User: The target is a bacterial bAvd-like domain-containing protein: MKNFLSTPPPEGFEAPLIHVFCDFYKKIYFISQKIPKRDRFGIFAKIENICLEIINLIIAASLEIKINKFPILTSARIKIETLKRLIRITYELNVIERKKYLNLESDLQEISKMTNGWIKYLK

The starting nanobody is: QVQLVESGGGSVQPGESLRLSCQASGRTVSELDIAWYRQAPGKQRELVARIFRDGGISYGDSAWGRFTISRDNTRNTVYLQMTSLNVEDTAVYYCNGLLFNPDRPGYGKAYWGRGTQVTVSS

This is the structural model for those sequences.
């Protein structure tokens, strides 16, 4: 059995946007475990599904030829805006605390900037 | 080529403070998104804090309220100030840098340091 915990992570090639977005998703995943069943299987289930769709789109954009990247990334940008709105709603409904909301909002602002930067390059 | 070297780890007692440093070479820290991750025995690596090129900051759940990330461009170093340490903070702490390709913004490289051990025990 390999012990991944005792060795440094391998030096590597890692797409910046996917790296940052996956850290965001991990935060969502762990928040979801700590909220009431109603919200976990309601608004947070939708949030988690959208996150997984965005991960798929970022990976697809990384693998596609240049002309196909633009519509894929535009779709990801729209879904990121949906996440911003849904996360705000979870705060307004008192599902998450203000401090948690502000941290997640800051993450999504940076993710949005990275996505928009990639889109502008493709134009 | 970017290199990241962590320092400042060590053994401390619960409630004490420690400051970790991640010194970059090959590029300036203002060109990178720099993050601290940690990995405790038997656990997966988790984000502790990230400082983006534009100065934005993101904290992981474990760092909430106790840790502060900052950047010093003159020393080409990113710091993680840790306060109110407890035994659950025992881990190897890794510095990560994300370098964006200026010609292809969706592409880039991730760089990792070798890590520095932080041990909190009474």
């Amino acid at each position: 059995m390999k012990n991944f915990l005792s060795t440094p992570p391998p030096e590597g090639f890692e797409a910046p946007l996917i790296h940052v977005f996956c850290d965001f998703y991990k935060k969502i995943y762990f928040i979801s475990q700590k909220i009431p069943k109603r919200d976990r299987f309601g608004i947070f289930a939708k949030i988690e599904n959208i996150c997984l769709e965005i991960i798929n789109l970022i990976i697809a954009a990384s693998l596609e030829i240049k002309i196909n990247k633009f519509p894929i990334l535009t779709s990801a940008r729209i879904k990121i805006e949906t996440l911003k709105r849904l996360i705000r709603i979870t705060y307004e409904l008192n599902v998450i605390e203000r401090k948690k909301y502000l941290n997640l909002e800051s993450d999504l602002q940076e993710i949005s900037k990275m996505t928009n930067g990639w889109i502008k390059y493709l134009k | 080529q970017v290199q990241l070297v962590e320092s400042g780890g060590g053994s401390v007692q619960p409630g004490e403070s420690l400051r970790l440093s991640c010194q970059a070479s090959g590029r300036t820290v203002s060109e990178l998104d720099i993050a601290w991750y940690r990995q405790a025995p038997g656990k997966q690596r988790e984000l502790v804090a990230r400082i983006f090129r534009d100065g934005g900051i993101s904290y992981g759940d474990s760092a909430w309220g106790r840790f502060t990330i900052s950047r010093d461009n003159t020393r080409n170093t990113v710091y993680l100030q840790m306060t109110s340490l407890n035994v659950e903070d025992t881990a190897v702490y890794y510095c990560n840098g994300l370098l964006f390709n200026p010609d292809r913004p969706g592409y880039g490289k991730a760089y990792w340091g070798r890590g520095t051990q932080v041990t909190v025990s009474s």

Where do they meet?

Advisor: Mainly along the target's helices. Numbering each chain sequentially, the binder's framework and CDR2 make largely polar contacts with target Asp23, Lys27 and the stretch from Lys99 to Lys113. Its CDR3 rests against target Pro16, His19, Met114, Trp118 and Tyr121. All structures and binding effects here are computed estimates, not measurements.

User: Imagine the binder with Phe52→His/Phe100→Trp. How would its affinity compare?

Advisor: It is predicted to be lower. Trp100 keeps the contacts with target Pro16 and Met114, while His52 keeps target Glu110 but loses Val20. The more polar histidine may cover that surface less well, though either mutation could be responsible.

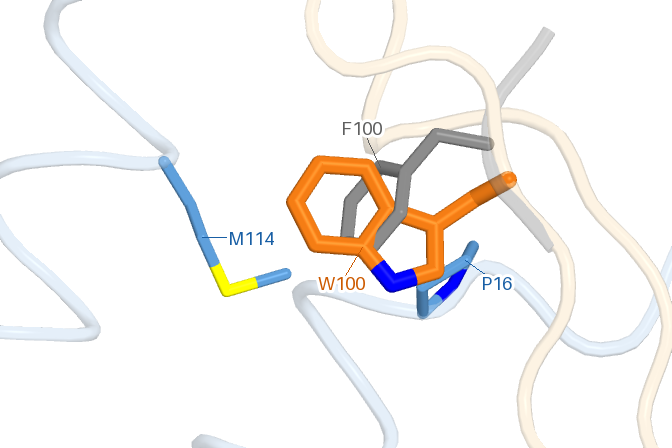
Phe100→Trp beside target Pro16 and Met114, with the old side chain gray, the new one orange and target residues blue. These views use one predicted model apiece and draw its polar contacts as dashes; the discussion ignores those that don't recur across predictions.

User: Does the Phe100→Ile/Tyr107→Phe candidate bind less well than the starting design?

Advisor: No, it is predicted to bind better and becomes the parent. Ile100 still meets target Pro16 and Met114, so those contacts need no ring. Phe107, lacking the hydroxyl, gives up hydrogen bonds to target Ser62 and Lys69 and moves from Trp118 to Phe13. Nonpolar packing may suit this loop, but the contacts don't clearly explain the gain.

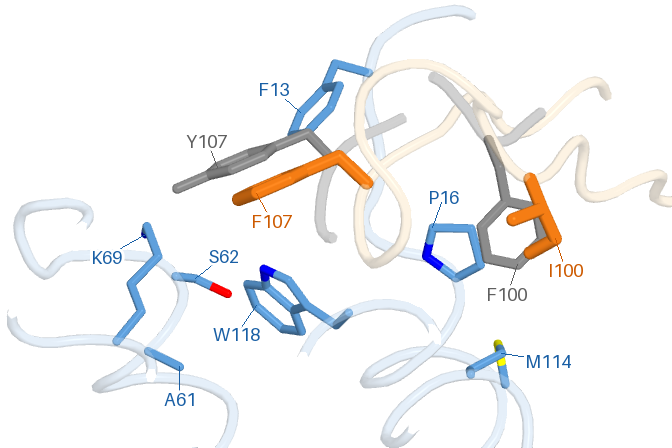
Phe100→Ile/Tyr107→Phe with target Phe13, Pro16, Ser62, Lys69, Met114 and Trp118.

User: Where does Arg104→Tyr/Ala110→Met stand relative to the parent?

Advisor: Ahead in the predictions, so it becomes the new parent. In CDR3, Arg104 only grazes target Tyr121, and Tyr104 finds no lasting partner. Ala110 hardly reaches the target, whereas the longer Met110 lies against its Glu14 and His19. Binder Pro102 and Phe107 also settle against target Tyr121. The added packing plausibly helps, though neither mutation is tested alone.

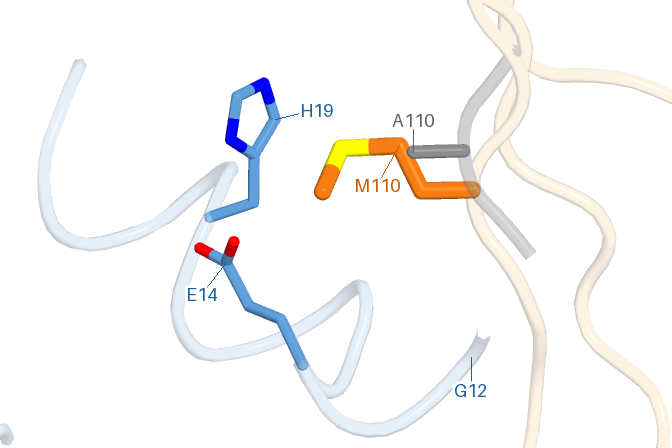
Ala110→Met with target Gly12, Glu14 and His19.

User: If Phe52→Leu/Arg53→Pro were built, would it beat the parent?

Advisor: Probably not; it is predicted to fall far short. In CDR2, Phe52 spans target Ser106, Asp107 and Glu110, but leucine reaches only Glu110. Proline removes Arg53's salt bridge to that glutamate and may also strain the loop.

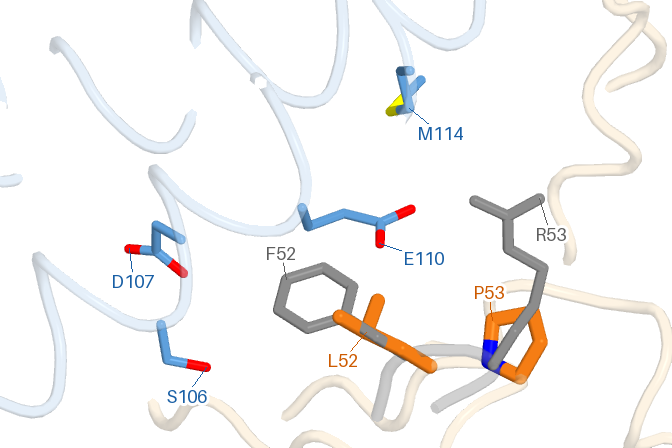
Phe52→Leu/Arg53→Pro with target Ser106, Asp107, Glu110 and Met114.

User: Does Pro102→Tyr/Met110→Tyr push affinity up or down?

Advisor: Down, by prediction. Tyr110 preserves methionine's contacts with target Glu14 and His19, but Tyr102 loses proline's packing on target Tyr121 and merely skims the helix. Binder Leu98 and Ile100 also lose contacts, suggesting that the added bulk rearranges CDR3.

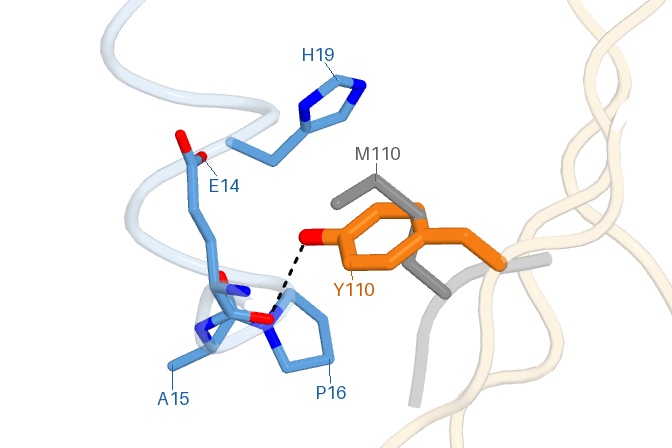
Met110→Tyr with target Glu14, Ala15, Pro16 and His19.

User: With Ser58→Tyr/Asn96→Arg, would binding get stronger?

Advisor: No, it is expected to weaken sharply. In the parent, CDR2's small Ser58 hydrogen-bonds to target Lys27, Asn103 and Asp107, while CDR3's Asn96 just brushes target His19. The candidate has no reliable modelled placement, so it is only an inference that tyrosine overfills the polar niche.

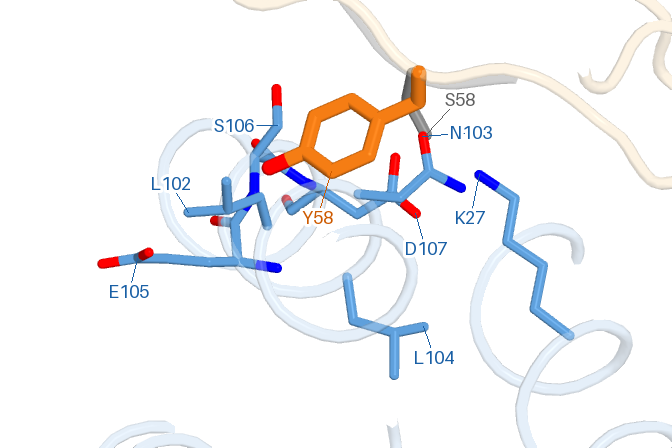
Ser58→Tyr laid onto the parent's pose, near target Lys27, Asn103, Ser106 and Asp107.

User: Suppose the only difference is Arg53→Asn/Pro102→Gln. How does affinity compare?

Advisor: The predicted affinity is lower. Neutral Asn53 cannot replace the salt bridge to target Glu110, and Gln102 does not take over proline's contact with target Tyr121. Binder Phe107 leaves that tyrosine too, so the cost could arise in either loop.

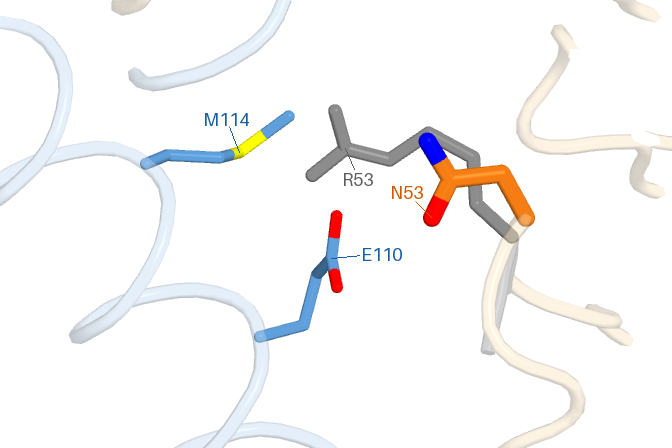
Arg53→Asn with target Glu110 and Met114.

User: Does Phe107→Leu/Gly108→Asp bind less well?

Advisor: Yes, far less well in the predictions. The parent's Phe107 covers target Gly117, Trp118 and Tyr121, with binder Gly108 lightly touching target Pro16. The candidate's position is too uncertain to read contacts from. Losing the ring could matter, as could replacing flexible glycine with a charge near a nonpolar patch.

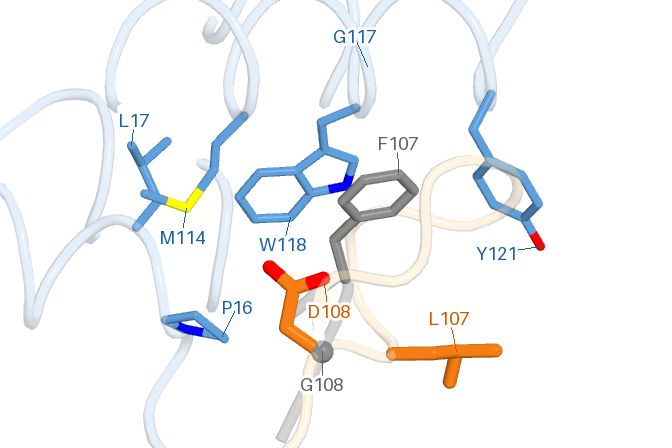
Phe107→Leu/Gly108→Asp laid onto the parent's pose, near target Pro16, Gly117, Trp118 and Tyr121.

User: Where does Pro102→Thr/Phe107→Ile stand?

Advisor: Behind the parent, as modelled. Thr102 loses the contact with target Tyr121, and Ile107 abandons target Gly117, Trp118 and Tyr121, only grazing Pro16. Hydrophobicity alone may be insufficient here: a flat ring can lie over a helix glycine and reach the neighboring aromatics.

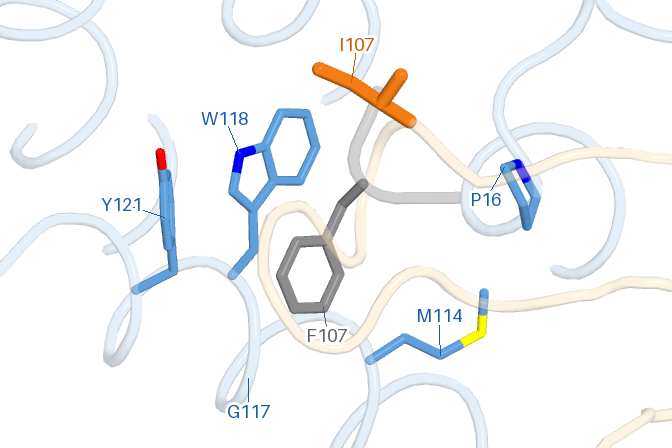
Phe107→Ile with target Pro16, Gly117, Trp118 and Tyr121.

User: Would Leu99→Ile/Pro102→Val beat the parent?

Advisor: Probably not; the prediction has it falling short. Binder residue 99 stays marginal to target Pro16, while Val102 loses target Tyr121. Though unchanged, binder Phe107 comes away from its whole patch, hinting that proline's rigidity helps position the loop.

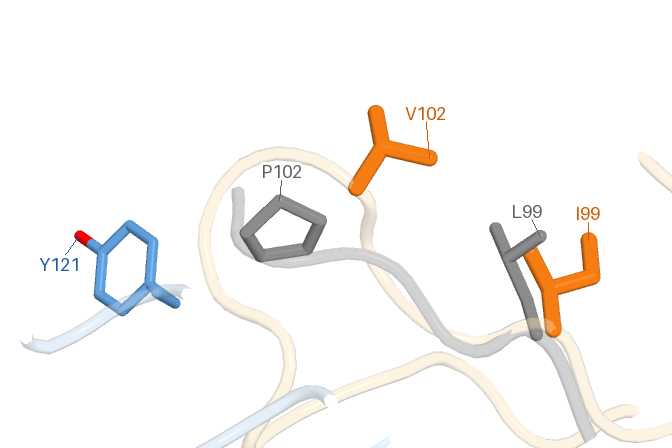
Leu99→Ile/Pro102→Val with target Tyr121.

User: Which way does Tyr59→Leu/Leu98→Phe move affinity?

Advisor: Downward, according to the predictions. CDR2's residue 59 bonds to target Lys27 and Asn103 through its backbone, and leucine preserves that. Phe98 adds target Glu14 and Ala15 to Leu98's partners, Pro16 and His19. However, the binder shifts and its Tyr37 loses a hydrogen bond to His19, so the larger ring may gain contact at the expense of fit.

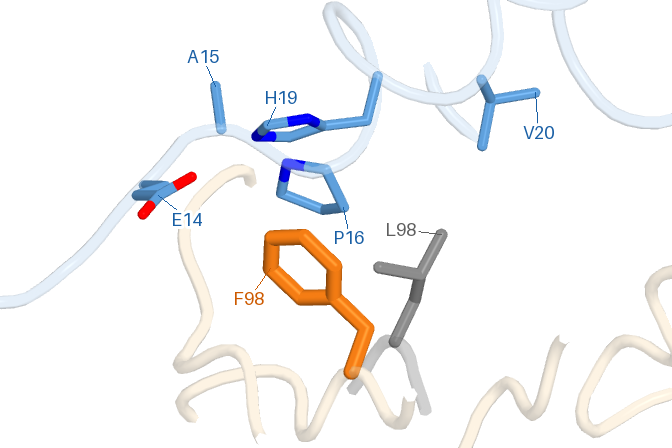
Leu98→Phe with target Glu14, Ala15, Pro16, His19 and Val20.

User: Would Asp54→His/Leu98→Tyr strengthen binding?

Advisor: No, predicted binding weakens instead. His54 loses aspartate's salt bridge from CDR2 to target Lys113. Tyr98 extends to target Glu14, but binder Ile100 leaves target Met114 and binder Pro102 leaves Tyr121. The missing charge and crowding at 98 are both plausible causes.

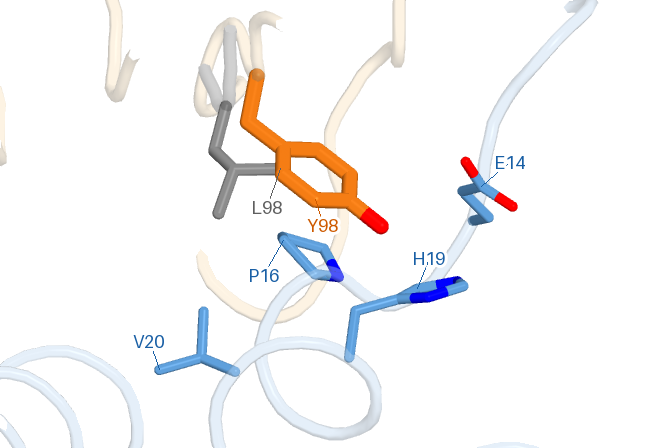
Leu98→Tyr with target Glu14, Pro16, His19 and Val20.

User: Picture the parent with Arg50→Lys/Tyr59→Phe. How would affinity compare?

Advisor: The computed affinity is lower. In CDR2, Lys50 retains the salt bridge to target Asp23, and Phe59 keeps the backbone bonds. Binder Ile100 slips off target Pro16, but the contacts otherwise offer little explanation.

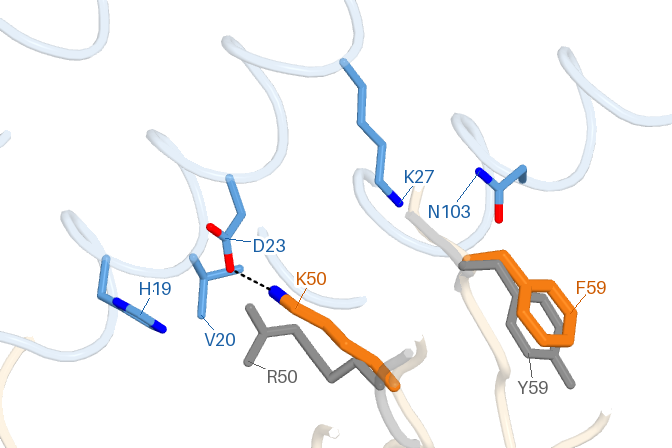
Arg50→Lys/Tyr59→Phe with target Asp23, Lys27 and Asn103.

User: Does Gly56→Lys/Gly106→Asn bind less well?

Advisor: No, it is predicted to bind about as well, and the parent stays. CDR2's Lys56, like glycine, scarcely meets target Ser106. In CDR3, Asn106 turns glancing contacts into packing on target Ala15, Ser62 and Trp118, plus a hydrogen bond to Lys69. These additions bring no evident net benefit.

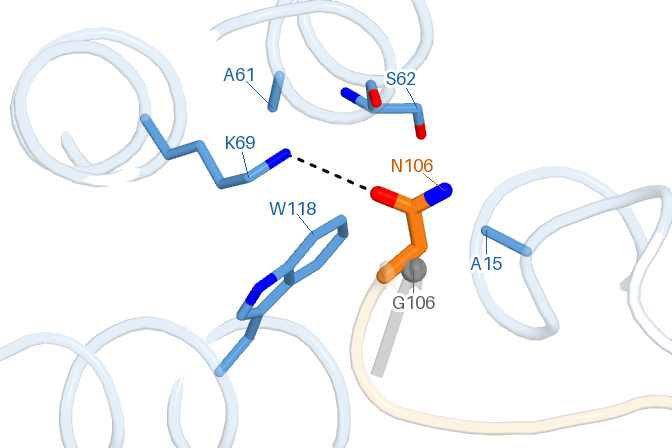
Gly106→Asn with target Ala15, Ser62, Lys69 and Trp118.

User: Where does Phe52→Leu/Lys109→Thr stand?

Advisor: Far behind in predicted binding. Leu52 again keeps only target Glu110, and Thr109 loses lysine's contact from CDR3 to target Gly12. The binder shifts, breaking its Ile57 backbone bond to target Ser106. Both Leu52 candidates fare much worse, which implicates the missing ring without isolating it.

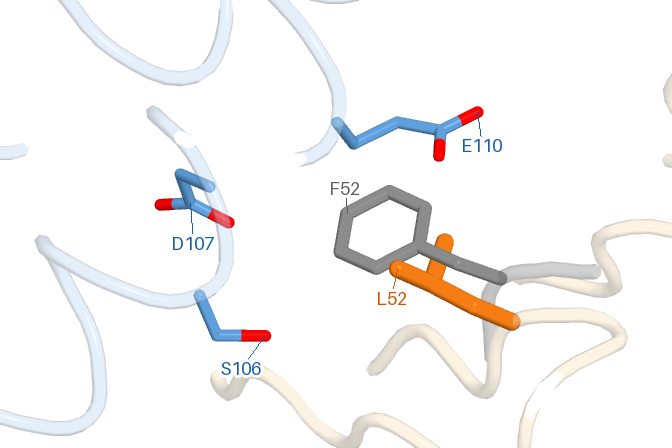
Phe52→Leu with target Ser106, Asp107 and Glu110.

User: Which design comes out best overall?

Advisor: The one carrying Phe100→Ile/Arg104→Tyr/Tyr107→Phe/Ala110→Met, which has a confidently modelled interface and is predicted to bind better than the start: QVQLVESGGGSVQPGESLRLSCQASGRTVSELDIAWYRQAPGKQRELVARIFRDGGISYGDSAWGRFTISRDNTRNTVYLQMTSLNVEDTAVYYCNGLLINPDYPGFGKMYWGRGTQVTVSS

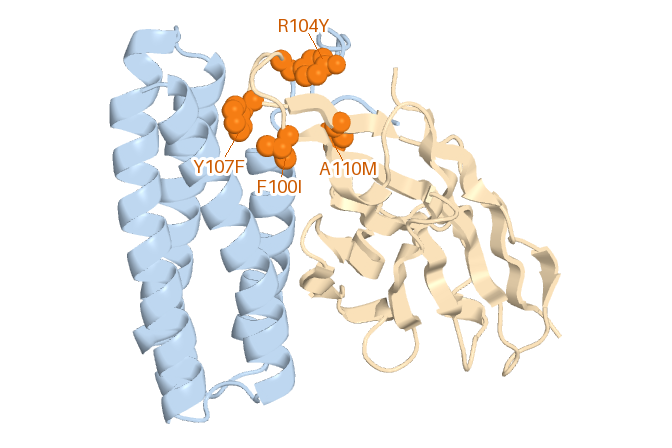
The final complex, with the target pale blue, the binder pale orange and mutated side chains as orange spheres.

User: What does this target want from a binder?

Advisor: The predictions favor a polar CDR2 anchored beside a snug, nonpolar CDR3, though paired mutations leave individual preferences inferred.

In CDR2, they favor Arg50, Arg53 and Asp54 opposite target Asp23, Glu110 and Lys113, respectively. Small, polar Ser58 fits among target Lys27, Asn103 and Asp107, and Phe52 lies flat along the helix. Framework Tyr37, Asp61 and Trp64 also contribute contacts but are never varied.

In CDR3, they favor aliphatic Leu98 and Ile100 around target Pro16, and flexible Met110 against target Glu14 and His19. Rigid Pro102 and aromatic Phe107 together cover the patch around target Tyr121.

The predictions argue against shrinking the binder's rings at 52 or 107, replacing Pro102, removing CDR2's charge pairs, or adding bulk at 58 or 98. Extra contacts alone do not ensure better predicted binding, especially when existing ones are displaced.